An antibody Fv against a Hint domain-containing protein

We start with an antibody Fv that sits across a mostly helical patch of its target, a Hedgehog/Intein (Hint) domain-containing protein from Alphaproteobacteria. Every structure and outcome here is computed, and none has been checked by experiment.

The target sequence: MINSKTAIELQGIAALGGSLEVDGSRYTALELQGIAALLWPNAYLKVHNSASKTAMEMQDIASIKPGQVVFA

The starting design: VH: EVQLVESGGGLVQPGGSLRLSCAASGFTFSSYVMNWVRQAPGKGLEWVGQITSKSLGSTTHYAESVKGRFTISRDDSKNSLYLQMNSLKTEDTAVYYCARVDLSDYGIDYWGQGTTVTVSS VL: DIVMTQTPLSLSVTPGQPASISCKSSQSLTVGDYGKFLNWVLQKPGQSPQRLIYEASNRDSGVPDRFSGSGSGTDFTLKISRVEAEDVGVYYCMQSMGPRTFGQGTKLEIK

Predicted complex (target, then binder):
């Protein structure tokens, strides 16, 4: 699980086709949406500590790339 | 000075194979994501695939038109990018470009001169 | 896949006159405040492609200031304020937000 990178660094990993597991408590819902928007087909974003996000925030993040975001 | 030099193009019959090489110099090759892009005669540019840097796991991605037939690899000790093309079709006829991905903007900042592949009976 | 649509597909321009090329994407290439994943590429006759513009509006090194890019979201424009003979070639927009896709190309000719 990555928890030492900025949202911009994670954006770069996603933009280059990488998949990510992140600590959701360290990033805003908007930052997580931005990262999810850059996921390539078959890449995923796994968001740990998802209790830090409201149900609406999780819905917003998940809707960006349906089937490519996992909450834990 | 960044340089990318492709080689290995040629004439091949449908169903045949070719292996393209791209020799890189003027930068730390192992730190960069590399792409193959092709251009059929008289047509536009088409992305073929990508291999990520060593730190990103050297993972590969392919256009649907080539998936299962083409394999991208790299040898960081030789500063070289490769494209193995199998089961070639006439629609694979193109100039093939080696391309480097910029690490800050994720666009393609340098292109090689290209190598020509002709798939014809 | 992100579909990139360029208009026009060809331009014939008198030297010294402006030129404008439009590129539209099937989904937004702007991600919050993080960046704009739109690039312009020029292929001069007989040459390999070369980058002109990155992040929608930034000129690559050595690109004359008569070239400018603008836009956000799904709508982007490349402008040449005064076309010169050396500007002849095919201009492509390219998105760098996922597996790369290109516009169809716009051929610029001098009349």
């Amino acid at each position: 699980m990555i928890n030492s990178k900025t949202a911009i660094e994670l954006q770069g990993i996603a933009a280059l086709g990488g998949s990510l597991e992140v600590d959701g408590s360290r990033y805003t819902a908007l930052e997580l949406q931005g990262i999810a928007a850059l996921l390539w087909p078959n890449a995923y974003l796994k968001v740990h500590n998802s209790a830090s996000k409201t149900a609406m925030e999780m819905q917003d993040i998940a809707s960006i790339k349906p089937g490519q975001v996992v909450f834990a | 000075e960044v340089q990318l030099v492709e080689s290995g193009g040629g004439l091949v019959q449908p169903g045949g194979s070719l292996r393209l090489s791209c020799a890189a110099s003027g930068f730390t090759f192992s730190s960069y994501v590399m792409n193959w892009v092709r251009q059929a005669p008289g047509k536009g540019l088409e992305w073929v695939g990508q291999i990520t840097s060593k730190s990103l796991g050297s993972t590969t991605h392919y256009a649907e038109s080539v998936k299962g037939r083409f394999t991208i690899s790299r040898d960081d000790s030789k500063n070289s990018l490769y494209l193995q093309m199998n089961s070639l079709k006439t629609e694979d006829t193109a100039v093939y470009y080696c391309a480097r991905v910029d690490l800050s903007d994720y666009g393609i900042d340098y292109w090689g001169q290209g190598t020509t592949v002709t798939v014809s009976s | 896949d992100i579909v990139m649509t360029q208009t026009p597909l060809s331009l014939s321009v008198t030297p010294g006159q402006p030129a404008s090329i439009s590129c539209k994407s099937s989904q937004s290439l702007t991600v919050g405040d993080y960046g704009k994943f739109l690039n312009w590429v020029l292929q001069k006759p007989g040459q390999s492609p070369q980058r002109l513009i990155y992040e929608a509006s930034n000129r690559d090194s050595g690109v004359p200031d008569r070239f400018s890019g603008s836009g956000s979201g799904t709508d982007f424009t490349l402008k040449i304020s005064r076309v010169e003979a050396e500007d002849v070639g095919v201009y492509y927009c390219m998105q760098s937000m996922g597996p790369r896709t290109f516009g169809q190309g716009t051929k610029l000719e001098i009349k």

Numbering is sequential along each chain. Binder residues carry VH or VL, and the others belong to the target.

VH Val33, VH Leu56 and VH Tyr106 surround the target's Leu16, while VH Gln50 and VH His61 hydrogen-bond to the backbone of Leu16 and Gly17, respectively. VL Val31, VL Phe37 and VL Met97 cover Leu38, and both chains meet at Trp40. Each trial alters the best design so far, which we call the parent.

The first trial is VH Val101Ile/Tyr106Gln. The valine grazes Leu16, and the tyrosine lies over Gly12, Ala15 and Leu16. The pair comes out behind in the prediction. No reliable pose emerges, so contacts cannot tell us why.

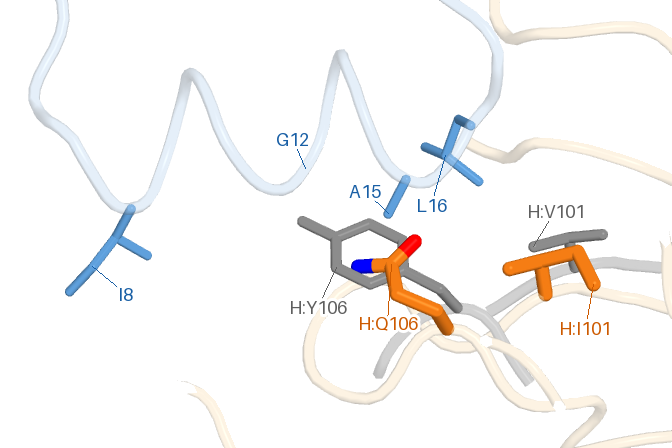
VH Val101Ile/Tyr106Gln near Gly12, Ala15 and Leu16, with old side chains gray, new ones orange and target residues blue. Here and below, any dashes link polar atoms that lie close in one sampled model; some don't hold up in repeat predictions, and the text doesn't count them.

Next is VL Tyr34Glu/Phe37Leu. The tyrosine touches Ile8, Gln11, Glu31 and Gly34, and the phenylalanine rests on Leu38. The prediction puts this behind the parent. The glutamate finds no lasting contact and the leucine only brushes Leu38, although VH Tyr106 gains a hydrogen bond to the Gly12 backbone. Losing two rings probably leaves too much surface uncovered.

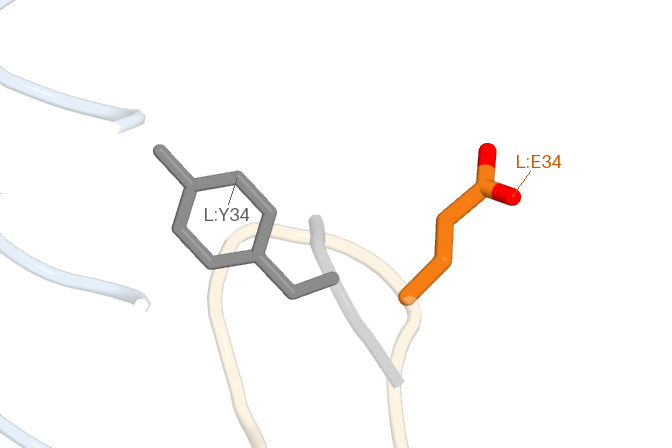
VL Tyr34Glu, with the old binder laid onto the new pose.

VL Tyr34Arg replaces only the tyrosine, with its reach from Ile8 to Gly34. It comes out about level, and the parent stays. Arginine keeps just the Ile8 contact, suggesting that the ring's wider footprint is dispensable.

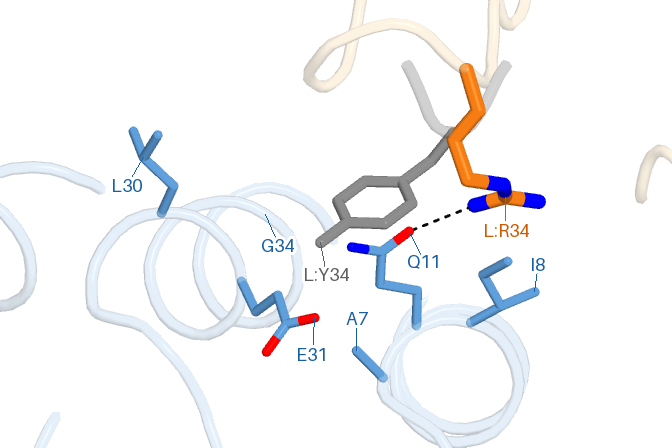
VL Tyr34Arg near the target's Ile8, Gln11, Glu31 and Gly34.

Now take VH Val33Ile/VL Gly98Trp. The valine leans on Leu16, and the glycine just reaches Trp40. This falls far behind in the prediction, with no dependable pose. Both residues grow, so crowding is plausible, but we cannot say which is responsible.

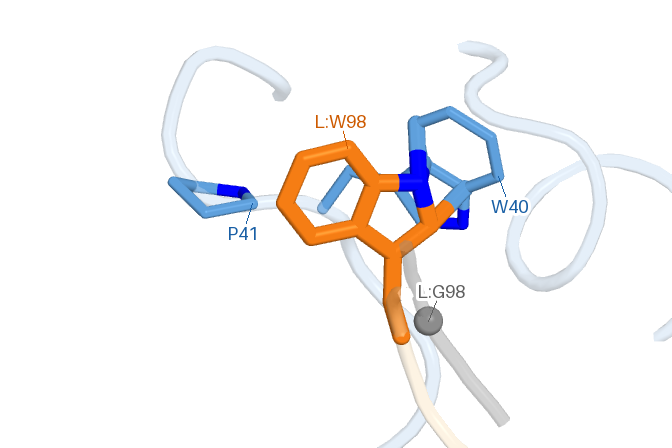
VL Gly98Trp beside Trp40 and Pro41.

In the third VL loop, Met97Val/Arg100Phe changes a methionine lying against Leu38 and an arginine skimming Ala15, Leu16 and Trp40. The result comes out far behind the parent. The binder cannot be placed with confidence, so the cause remains open.

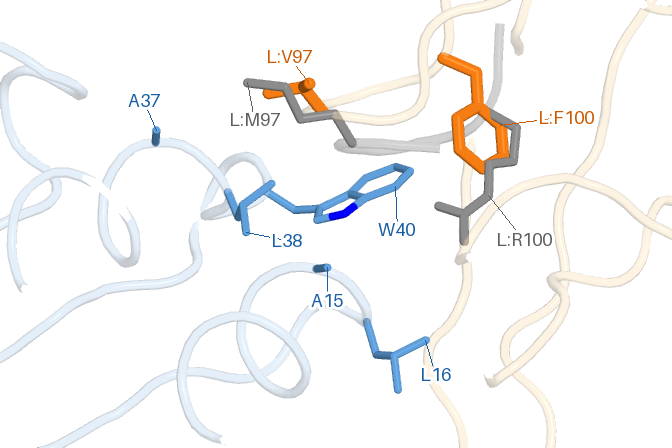
VL Met97Val/Arg100Phe near Ala15, Leu16, Leu38 and Trp40.

VL Tyr34Phe/Pro99Asp takes the hydroxyl off the tyrosine by Ile8 and Gln11, and replaces a proline resting on Trp40 and Pro41. In the prediction, it lands behind. Phenylalanine retains Ile8 and Gln11 but loses Glu31 and Gly34, while aspartate holds only Trp40. A charge may suit that nonpolar loop surface poorly, though the two effects are not separated.

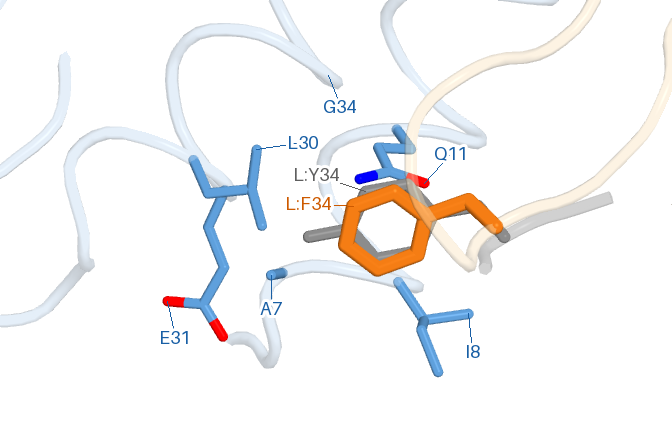
VL Tyr34Phe near the target's Ile8, Gln11, Glu31 and Gly34.

VH Val33Ala trims the valine that presses on Leu16. It comes out ahead in the prediction and becomes the parent. Alanine only grazes Leu16, and VL Tyr34 lets go of Ile8. Reduced contact does not itself explain a gain, but a smaller side chain may give Leu16 room to settle.

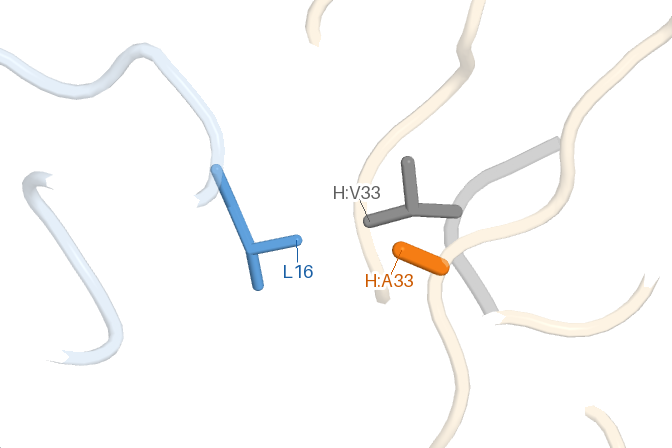
VH Val33Ala beside Leu16.

In the second VH loop we have Ser53Asn/Leu56Met. The serine has no stable contact, and the leucine now touches Ile13 and Leu16 only lightly. The prediction places the pair ahead, and both are carried forward. Asparagine just reaches Leu16, while methionine settles against Ile13 and Leu16. Its longer, flexible chain may fit this hydrophobic patch better, though either substitution could contribute.

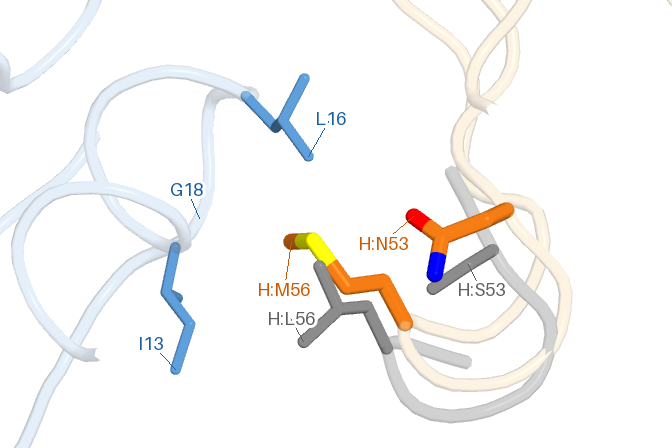
VH Ser53Asn/Leu56Met near Ile13, Leu16 and Gly18.

VL Pro99Leu exchanges the proline on Trp40 and Pro41 for a larger nonpolar residue. This trial comes out behind. Leucine keeps Trp40 but loses Pro41, even as VH Ala33 closes on Leu16 and VL Tyr34 picks up Glu31. Proline's rigid ring may hold the loop in a useful shape.

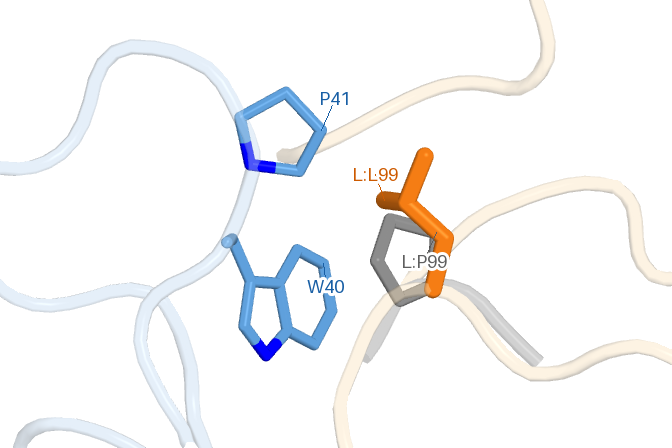
VL Pro99Leu beside Trp40 and Pro41.

One position earlier, VL Gly98Gln adds a side chain to the glycine at the edge of Trp40. It finishes behind in the prediction. Glutamine makes fuller contact with Trp40, but VL Pro99 loses Pro41, so the added bulk may displace its neighbor.

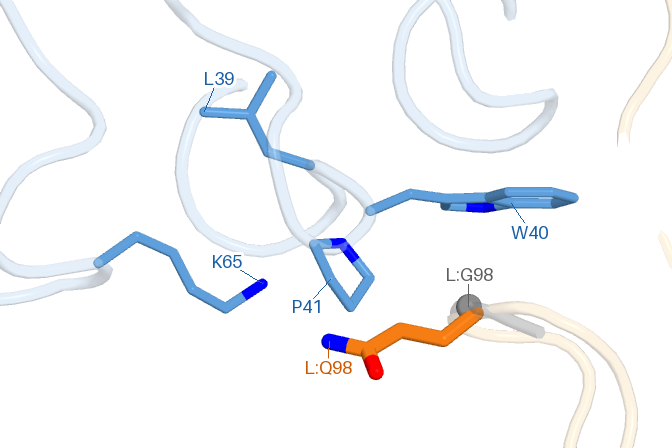
VL Gly98Gln near Leu39, Trp40, Pro41 and Lys65.

VH Leu103Asp/VL Gly35Arg changes two residues that have no lasting contact with the target. Together they come out ahead in the prediction and form the new parent. The arginine hydrogen-bonds to Gln11, which VL Tyr34 releases, and the aspartate stays off the target. The new bond is the likeliest reason, though an indirect effect of the aspartate is possible.

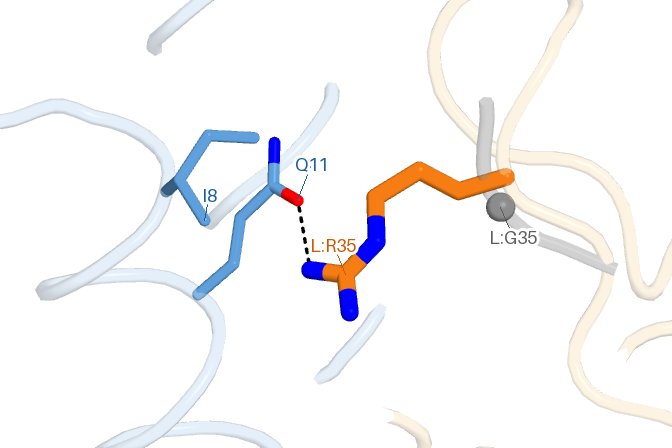
VL Gly35Arg near Ile8 and Gln11.

With VL Val31Asn/Pro99Leu, we change the valine against Gly34 and Leu38 and the proline against Trp40 and Pro41. The prediction leaves this far behind. Asparagine keeps Gly34 and hydrogen-bonds to Gln11 but gives up Leu38, while leucine retains both proline contacts. The pose shifts, and VH His61 comes away from Gly17. A polar group probably serves Leu38 poorly, adding to the cost of replacing proline.

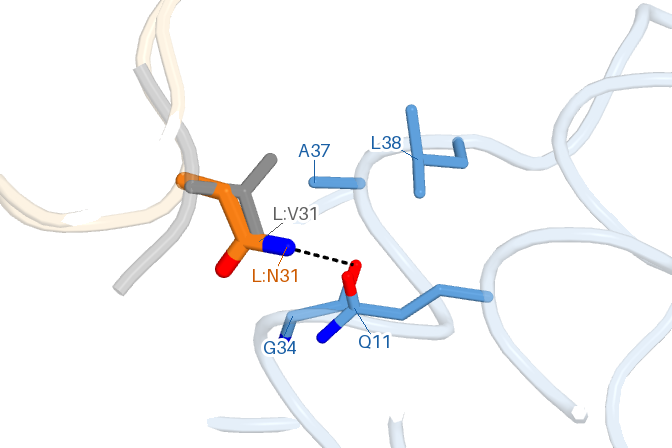
VL Val31Asn near the target's Gln11, Gly34, Ala37 and Leu38.

VH Ala33Val/Met56Leu restores two starting residues, where alanine brushes Leu16 and methionine covers Ile13 and Leu16. The reversal comes out behind the parent. Valine presses on Leu16 again, and leucine touches both of methionine's partners. No contact is lost, so the difference presumably lies in the quality of fit.

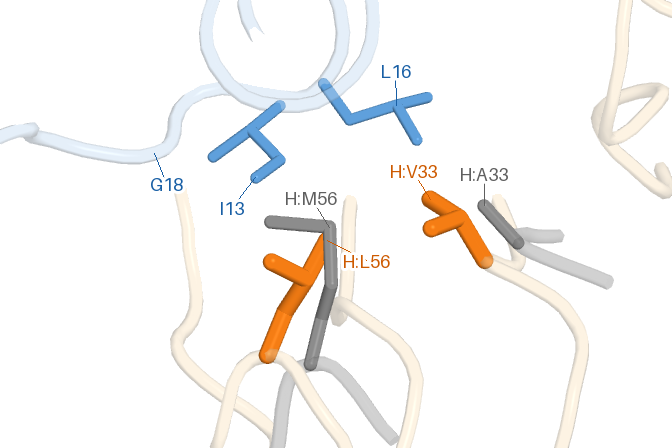
VH Ala33Val/Met56Leu near Ile13, Leu16 and Gly18.

VL Pro99Val puts a compact, branched residue where proline meets Trp40 and Pro41. In the prediction it ends up behind. Valine touches only Trp40. Since leucine also trails, nonpolar character alone seems insufficient here.

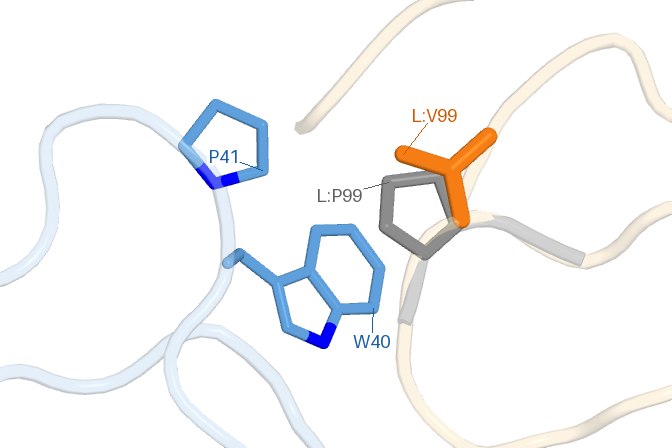
VL Pro99Val beside Trp40 and Pro41.

VL Arg35Tyr replaces the arginine that hydrogen-bonds to Gln11. This substitution comes out behind. Tyrosine lies against Gln11 without the bond, which supports the idea that the polar interaction matters.

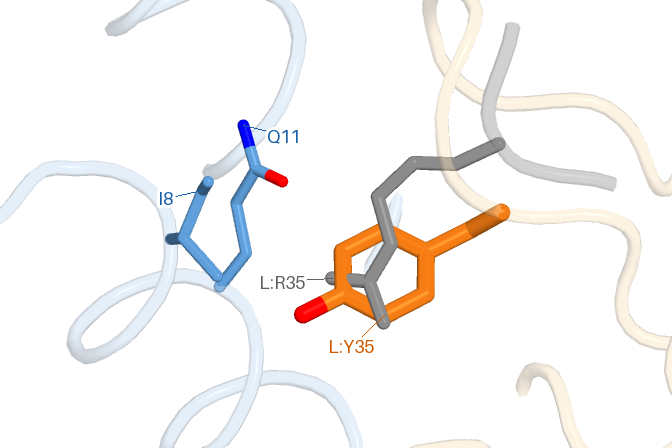
VL Arg35Tyr near Ile8 and Gln11.

VH Tyr106Gln/VL Val31Ile changes the ring over Gly12, Ala15 and Leu16 and the valine on Gly34 and Leu38. The prediction has it behind the parent. Both new residues keep those partners, but VH Gln50 loses Trp40. Glutamine may cover the helix less well than a flat ring, though it is never tried alone.

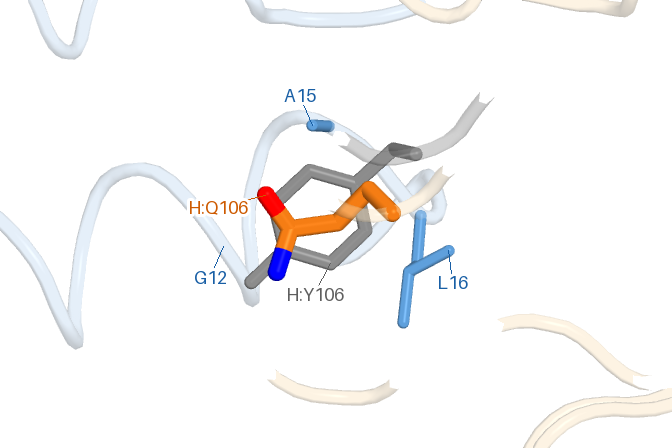
VH Tyr106Gln beside Gly12, Ala15 and Leu16.

The best design overall therefore carries VH Val33Ala/Ser53Asn/Leu56Met/Leu103Asp and VL Gly35Arg. It comes out far ahead of the start in the prediction, with moderate confidence in the modelled interface.

Its sequence: VH: EVQLVESGGGLVQPGGSLRLSCAASGFTFSSYAMNWVRQAPGKGLEWVGQITNKSMGSTTHYAESVKGRFTISRDDSKNSLYLQMNSLKTEDTAVYYCARVDDSDYGIDYWGQGTTVTVSS VL: DIVMTQTPLSLSVTPGQPASISCKSSQSLTVGDYRKFLNWVLQKPGQSPQRLIYEASNRDSGVPDRFSGSGSGTDFTLKISRVEAEDVGVYYCMQSMGPRTFGQGTKLEIK

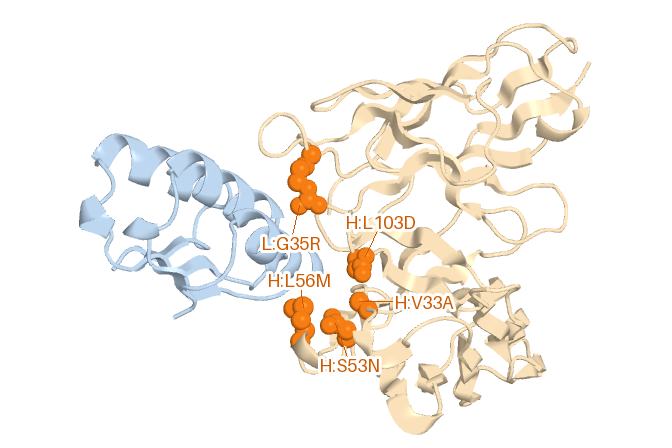
The final complex, with the target pale blue, the binder pale orange and the side chains that differ from the start as orange spheres.

So what does this target want? The predictions favor well-fitted, largely nonpolar cover for Leu16, Leu38 and Trp40. Around Leu16, that means a small alanine at VH 33, probably methionine at VH 56 and an aromatic ring at VH 106, and a hydrogen bond from VH Gln50 to the target backbone. Leu38 is covered by VL Val31, VL Phe37 and VL Met97. Trp40 is held by VH Trp47, VH Gln50, VH His61 and VL Pro99. On the polar side, the predictions favor a long hydrogen-bond donor, arginine, at VL 35 to reach Gln11.

They argue against replacing VL Pro99 or adding bulk at VL 98 or VH 33. Less certainly, because the evidence comes from paired substitutions, they also discourage shorter or polar side chains around Leu38.